Student: An exposed tryptophan stands out at this site on the target, an auto-transporter adhesin head GIN domain-containing protein from Xanthocytophaga.

The target sequence is: MKTLEVSVGQKEKIVWDTNQDAAISVGGGSSVLAIVKCPENTIELSIVGGSTIEIYGECKHLIVKKATAGSYLNLNSFFCEEATIELADWGASLELSVSRIIHSACLKRASILVFSGSPQVSNINLYGGSVIEQRDSD

The starting 79-residue minibinder is: QRFLQRQELGADSPEGQEAFREFIRKLAKQYADFAAKHEGDEELEREYDAKQDRRMERFKELAKAGKATLEQVRKIFAQ

The predicted pose of the binder on its target:
């Protein structure tokens, strides 16, 4: 698995088009635009404080290890078969497209998960006013 | 743990749905702002969590009574 790190306060563009798993880590106050085309691989995300990431493309399994402190993940055009949200906290906002299954989600302190597609959804844990919502495919 | 739904929060009307979305938006903004300044201060985090839990309970009461409005949401966050 290759690690791709974006430092604090950066504006970055990432292109990942290989047959390899990746971990993308975004430091606070950053803005990331990514094109990720790895339909058979796992992509891990860690997004911190006030950062925004927008991803286009596809993967097999998206793992959000951490999204915190008002981070915004716009993954509406990133088509994942599977997703796991290990932690969304402190008002994080996640917009996903998932076709087969959301294995689990843990959301705290008014974090929000909106997803499209018609996946199976399991092991959902919502704390502190957190919300999960299925969006119509429009 | 349970899944928050429109029906549980009394969001059957357009007004109630608008109030619910605004409440969550404000709550998320406040948590994000708090974390930017105070993340890691466990005592302040516990106190802040308790404050926001009280606001959530207040909103739930209004929603169950069919009285959740934008004005009521503004009043909750003015306290």
């Amino acid at each position: 698995m290759k690690t791709l790190e974006v430092s604090v306060g950066q504006k970055e563009k990432i292109v990942w088009d290989t047959n390899q798993d990746a971990a993308i880590s975004v430091g606070g106050g950053s803005s990331v635009l990514a094109i990720v085309k790895c339909p058979e691989n796992t992509i891990e995300l860690s997004i911190v404080g006030g950062s925004t990431i927008e991803i286009y493309g596809e993967c097999k399994h998206l793992i959000v290890k951490k999204a915190t402190a008002g981070s915004y993940l716009n993954l509406n055009s990133f088509f994942c078969e599977e997703a796991t949200i290990e932690l969304a906290d402190w008002g994080a906002s996640l917009e996903l497209s998932v076709s087969r299954i959301i294995h689990s989600a843990c959301l705290k302190r008014a974090s929000i998960l909106v997803f499209s597609g018609s996946p199976q959804v399991s092991n959902i844990n919502l704390y502190g006013g957190s919300v999960i919502e299925q969006r119509d495919s429009d | 743990q349970r899944f928050l739904q429109r029906q549980e929060l009394g969001a059957d009307s357009p007004e109630g749905q608008e109030a619910f979305r605004e409440f969550i938006r404000k709550l998320a903004k406040q948590y994000a702002d708090f974390a930017a300044k105070h993340e890691g201060d466990e005592e302040l985090e516990r106190e802040y969590d308790a404050k926001q839990d009280r606001r959530m309970e207040r909103f739930k009461e209004l929603a169950k009574a069919g009285k959740a409005t934008l004005e009521q949401v503004r009043k909750i966050f003015a306290q």

How do they meet?

Tutor: All structures and binding effects here are computed from modelled interfaces, not measured. That tryptophan is target Trp90, in a loop, surrounded by binder Tyr31, Phe34 and Ala35 from helix 1 and Glu45 from helix 2. Binder Asp49 pairs with target Arg109, while Phe3, in the binder's opening loop, rests on target Ile124 and Ile132.

Student: Does R2K+L4P in the binder leave binding unchanged?

Tutor: Yes, predicted binding is about the same, so the starting design remains the parent. Loop position 2 has no steady contact either way, and proline loses only Leu4's faint touch on target Ile132. Binder Gln5 gains contacts, without evident benefit.

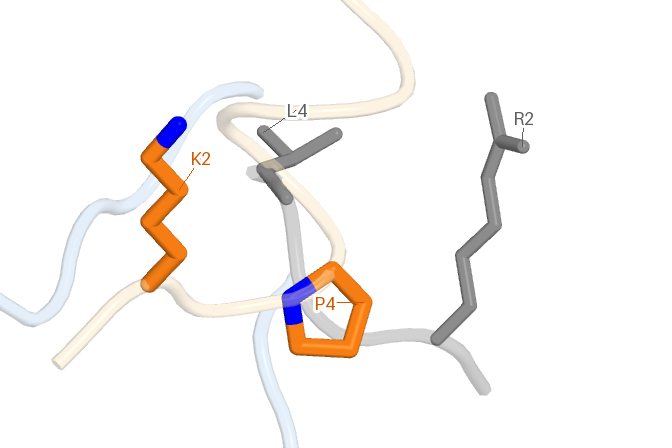
R2K+L4P is shown with old side chains gray and new ones orange; target residues, blue in other close-ups, are too distant to appear. The close-ups each come from a single predicted structure, whose polar contacts are dashed; some don't hold up in repeat predictions, and the text doesn't count them.

Student: What would you anticipate from Q1V+E45G?

Tutor: A steep predicted decline, with no reliable bound pose. Binder Gln1 has no steady contact to lose, but Glu45 lies against target Trp90. Glycine removes that side chain and may loosen helix 2, though neither mutation is tested alone.

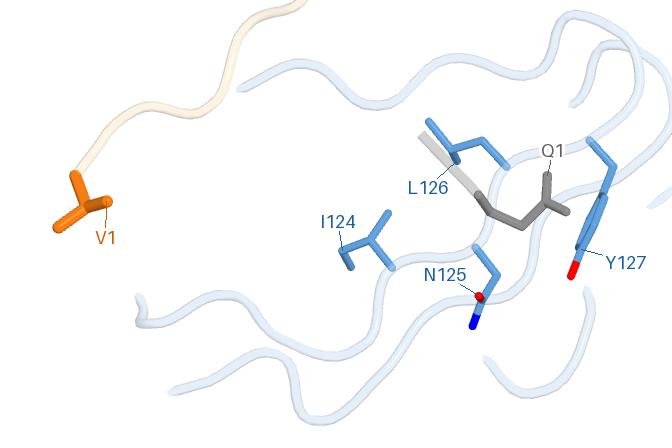
Q1V is shown near target Ile124, Leu126 and Tyr127.

Student: Is A35G expected to enhance or reduce affinity?

Tutor: It is expected to enhance it, and this candidate becomes the parent. Binder Ala35 presses against target Ala69 and Trp90, whereas glycine only grazes them. Removing the methyl group may let helix 1 settle more comfortably beside the bulky ring.

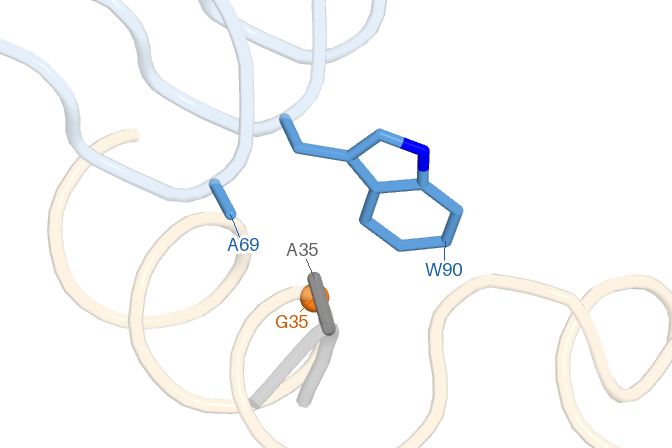
A35G is shown beside target Ala69 and Trp90.

Student: Tell me what R21H+Y31L+F34V+D49Y does to affinity.

Tutor: It lowers predicted affinity sharply, leaving no convincing pose. Binder Tyr31 and Phe34 lose the aromatic rings that meet target Trp90, and Asp49 loses the charge that pairs with target Arg109. Any of these could matter, while binder Arg21 has no steady contact in this parent.

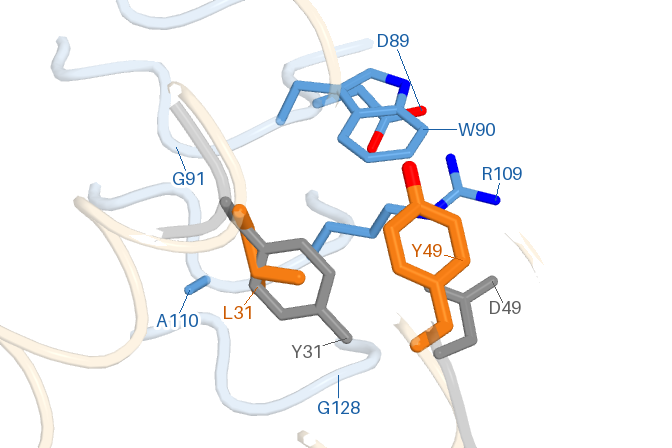
Y31L and D49Y are shown with target Trp90, Arg109 and Ala110.

Student: Does F3Q+L27A improve complementarity?

Tutor: No, predicted binding worsens. Binder Phe3 lies along target Ile132, Glu133 and Gln134, but glutamine only brushes Gln134. In helix 1, Ala27 scarcely reaches target Ala110, which leucine covers. Both mutations remove hydrophobic packing, the likely cost.

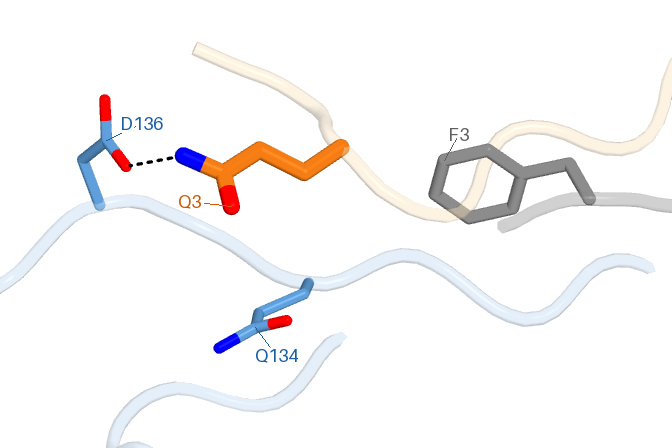
F3Q is shown near target Gln134 and Asp136.

Student: Does Q5R leave binding unchanged?

Tutor: Yes, essentially unchanged in the prediction, so the parent stays. Binder Gln5 has no steady contact here, and arginine reaches target Leu126. An added contact need not bring a gain.

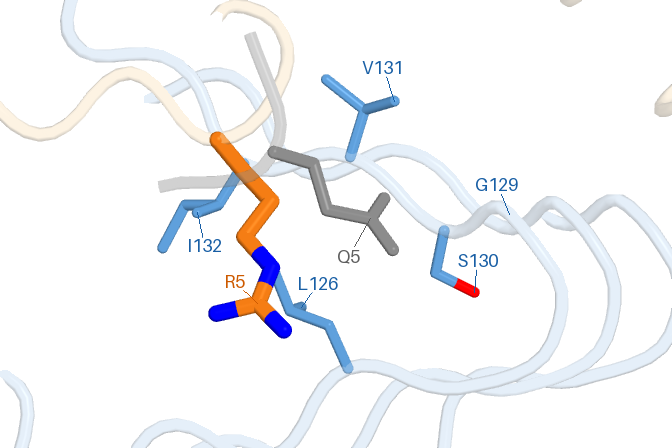
Q5R is shown with target Leu126, Val131 and Ile132.

Student: What would you anticipate from Q5L+E39R+E45R+M56L?

Tutor: A large predicted decline, with no dependable pose. Binder Glu39 and Glu45 both flank target Trp90, and making them positive may repel nearby target Lys66 and Arg109. The candidate also alters the uninvolved binder Gln5 and Met56, which meets target Gly129, so the cause is uncertain.

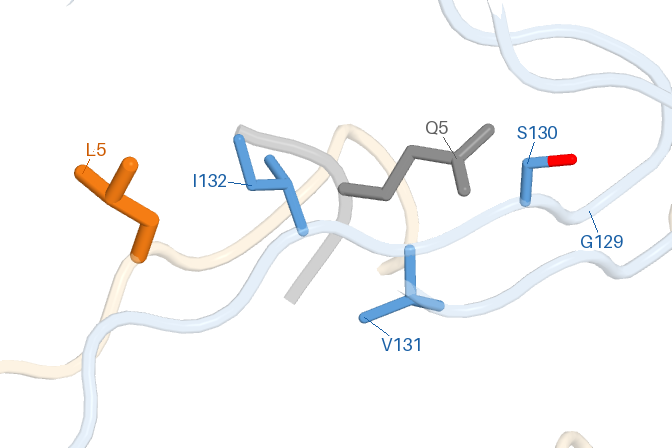
Q5L is shown beside target Ser130, Val131 and Ile132.

Student: Should L4Q+M56I enhance or reduce affinity?

Tutor: It is expected to enhance it, and both mutations carry forward. In helix 2, Ile56 sits on target Gly128, where methionine meets Gly129. Binder position 4 makes no steady contact either way. A compact branched side chain may suit this glycine-rich loop, or glutamine may suit an exposed position.

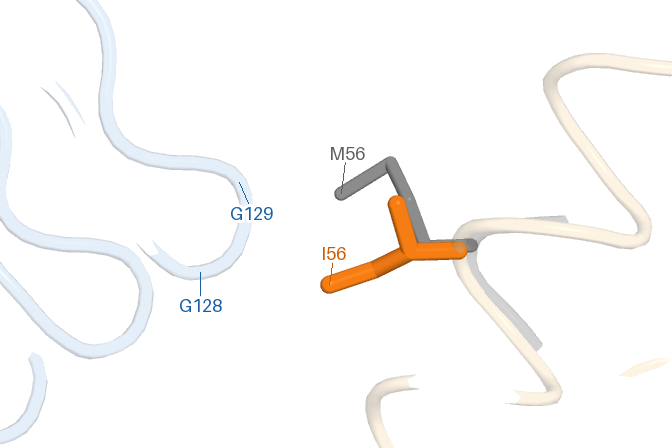
M56I is shown against target Gly128 and Gly129.

Student: Tell me what E39G does to affinity.

Tutor: It lowers predicted affinity greatly. Glu39, in the binder loop after helix 1, forms a salt bridge with target Lys66 and leans on Trp90, and glycine does neither. A new bridge from binder Arg6 to target Glu133 does not compensate. This lone mutation shows that the position matters, probably through both charge and packing.

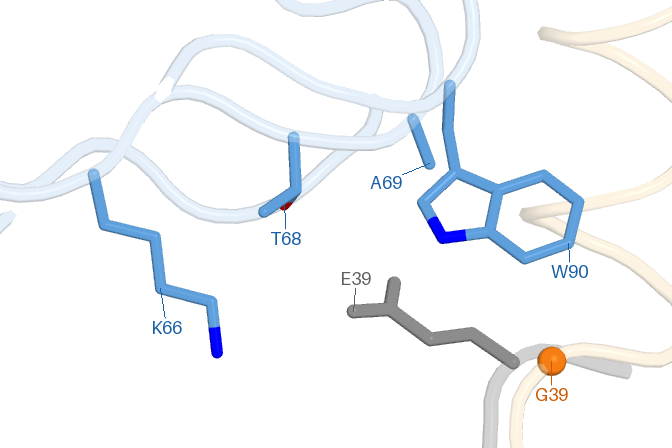
E39G is shown with target Lys66, Thr68 and Trp90.

Student: Does A28R+A32Q improve complementarity?

Tutor: No, modelled binding worsens. These helix 1 alanines only skim the target around Gly91. Both replacements pack more closely and hydrogen-bond to its backbone, but binder Ile24 loses contact with target Ile112. The longer side chains may displace the helix or be costly to bury.

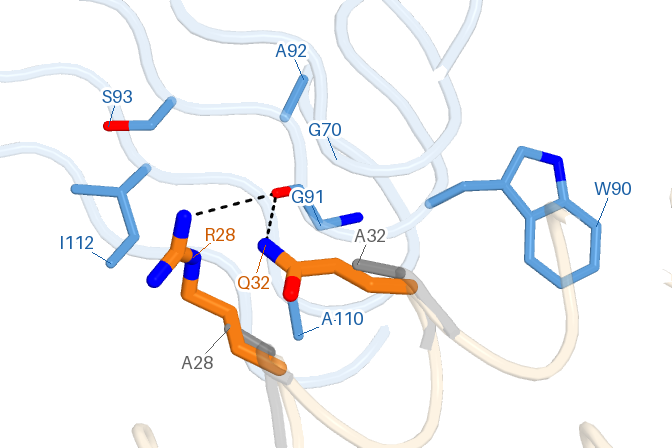
A28R+A32Q is shown near target Gly70, Gly91, Ala110 and Ile112.

Student: Does F34H+H38Y leave binding unchanged?

Tutor: Yes, the prediction is about level, and the parent stays. Binder His34 gives up most of phenylalanine's contact with target Trp90, while Tyr38, a helical turn along, newly reaches it. One ring may stand in for the other. Binder Glu39 also gains a hydrogen bond to target Thr68.

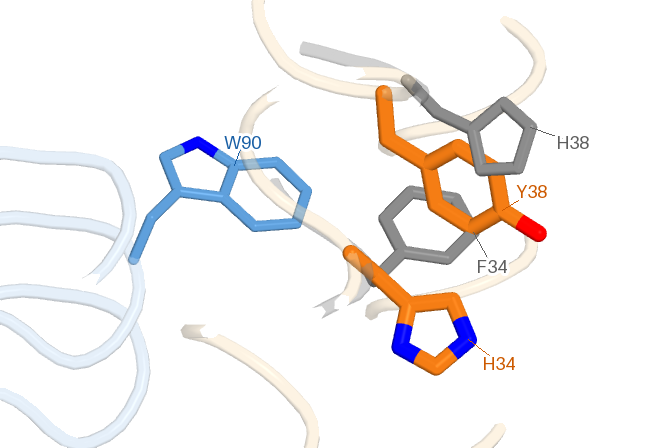
F34H+H38Y is shown around target Trp90.

Student: What would you anticipate from F3M+I24K+A32N+E39K?

Tutor: A severe predicted decline, without a credible pose. The binder loses Phe3's ring against target Phe115, Val121 and Ile132, and gains a charge where Ile24 meets hydrophobic target Ile112 and Val131. It also enlarges Ala32 and reverses the charge facing target Lys66. Each could contribute.

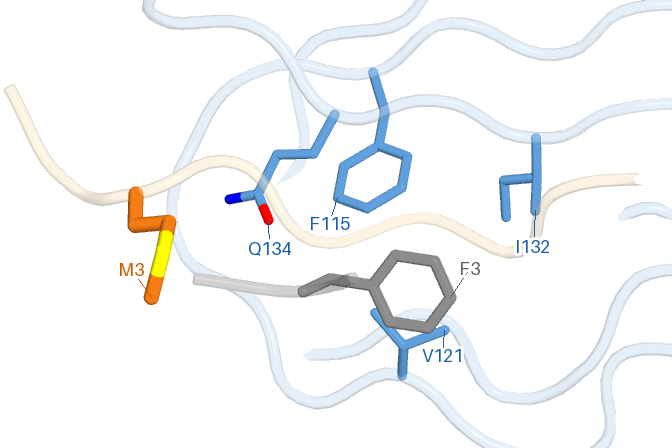
F3M is shown with target Phe115, Val121, Ile132 and Gln134.

Student: Is F3Y+Q7E+E8G+L44K expected to enhance or reduce affinity?

Tutor: It is expected to enhance it, making this the parent. Binder Tyr3 keeps the ring's hydrophobic contacts and adds a backbone-to-backbone hydrogen bond with target Gln134. Binder Gln5 gains another with target Ile132, and Glu7 moves onto target Leu126, although Ile24 loses target Val131. Binder positions 8 and 44 have no steady contact before or after. The opening loop seems to pair better with the target strand, but no single mutation can take the credit.

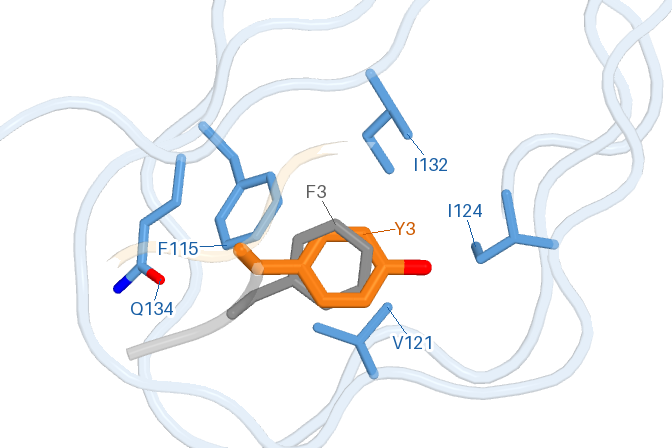
F3Y is shown among target Phe115, Val121, Ile132 and Gln134.

Student: Tell me what R21F does to affinity.

Tutor: It leaves predicted affinity about the same and is not kept. Helix 1 loses Arg21's salt bridge to target Glu133, but binder Arg2 picks up that partner, which may offset the loss.

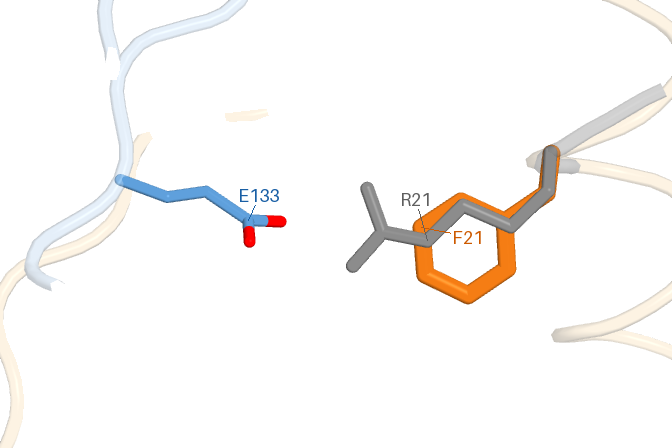
R21F is shown near target Glu133.

Student: Does Y3N+D49F improve complementarity?

Tutor: No, predicted binding is far worse, and no trustworthy pose emerges. Asparagine lacks the ring that binder Tyr3 sets against target Phe115, Val121 and Ile132, and phenylalanine cannot replace Asp49's salt bridge to target Arg109. Two separate anchors probably weaken together.

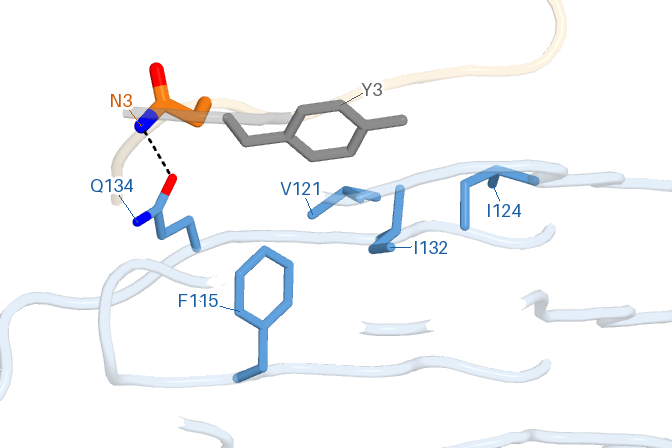
Y3N is shown with target Phe115, Val121 and Ile132.

Student: Does A32G+G35A leave binding unchanged?

Tutor: No, predicted binding goes down. Binder position 32 touches lightly either way, while Ala35 again presses on target Ala69 and Trp90. Binder Glu39 loses Trp90, and Glu45 loses its bridge to target Arg109. That fits the earlier suggestion that this methyl group crowds the site, though Gly32 might also weaken the helix.

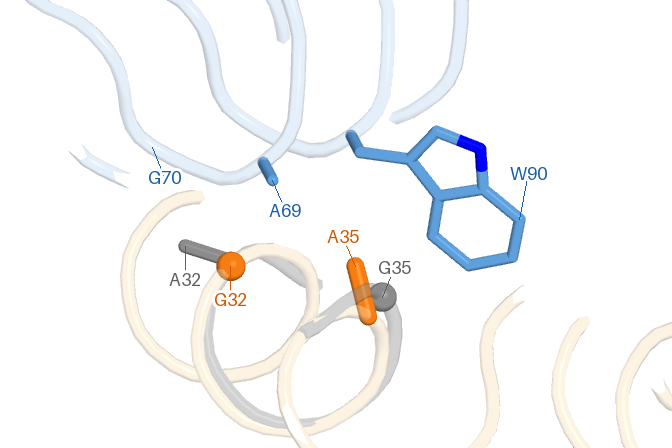
A32G+G35A is shown beside target Ala69, Gly70 and Trp90.

Student: What would you anticipate from E7Q+I56Y?

Tutor: A predicted decline. Binder Gln7 stays on target Leu126 and adds a hydrogen bond to its backbone, while Tyr56 meets target Gly129 instead of Gly128. Binder Ile24 gains contacts, but Arg2, Gln4 and Gln5 lose packing along the target strand. The bulky tyrosine may shift the fit, though its effect is not isolated.

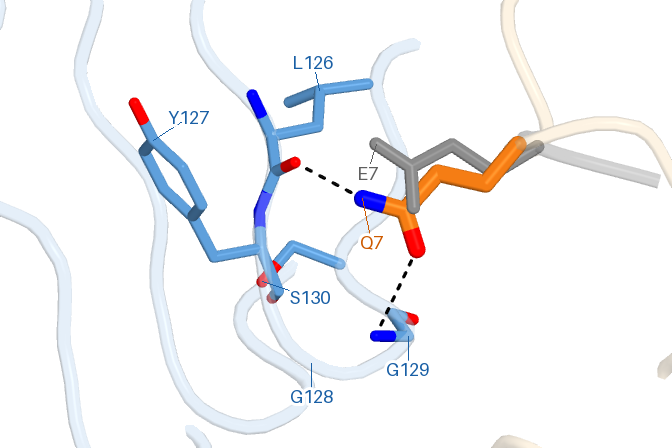
E7Q is shown near target Leu126, Gly128 and Gly129.

Student: Which design is best overall?

Tutor: The one carrying A35G, L4Q+M56I and F3Y+Q7E+E8G+L44K. It has a confidently modelled interface and is predicted to bind far better than the start.

Its sequence is: QRYQQREGLGADSPEGQEAFREFIRKLAKQYADFGAKHEGDEEKEREYDAKQDRRIERFKELAKAGKATLEQVRKIFAQ

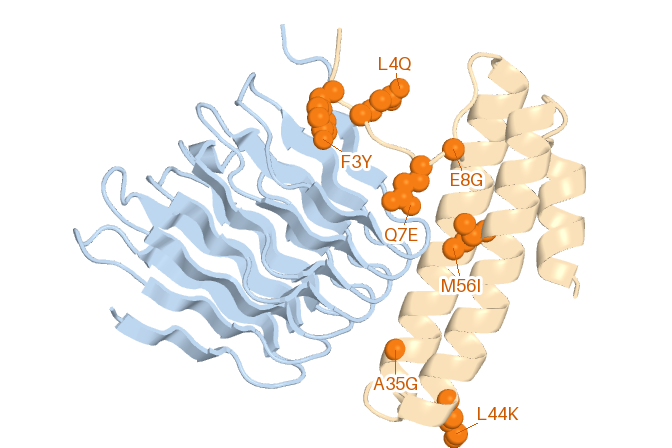
The final complex shows the target in pale blue and the binder in pale orange, with side chains that differ from the start as orange spheres.

Student: So what does this target want from a binder?

Tutor: Around target Trp90, the predictions favor aromatic rings at binder positions 31 and 34, glycine at 35, and small residues at 28 and 32. They favor acids alongside: Glu39 for target Lys66, and Glu45 and Asp49 for target Arg109. Across the site, they favor an aromatic residue at binder position 3 against target Phe115, Val121 and Ile132, backbone pairing with target Ile132 and Gln134, and isoleucine at 56 against target Gly128.

Binder Gly35 and Glu39 have the clearest support, since the other preferences come from combined mutations. The predictions argue against removing or reversing the acids, stripping the aromatic anchors, and crowding the tryptophan's loop, even when that adds contacts.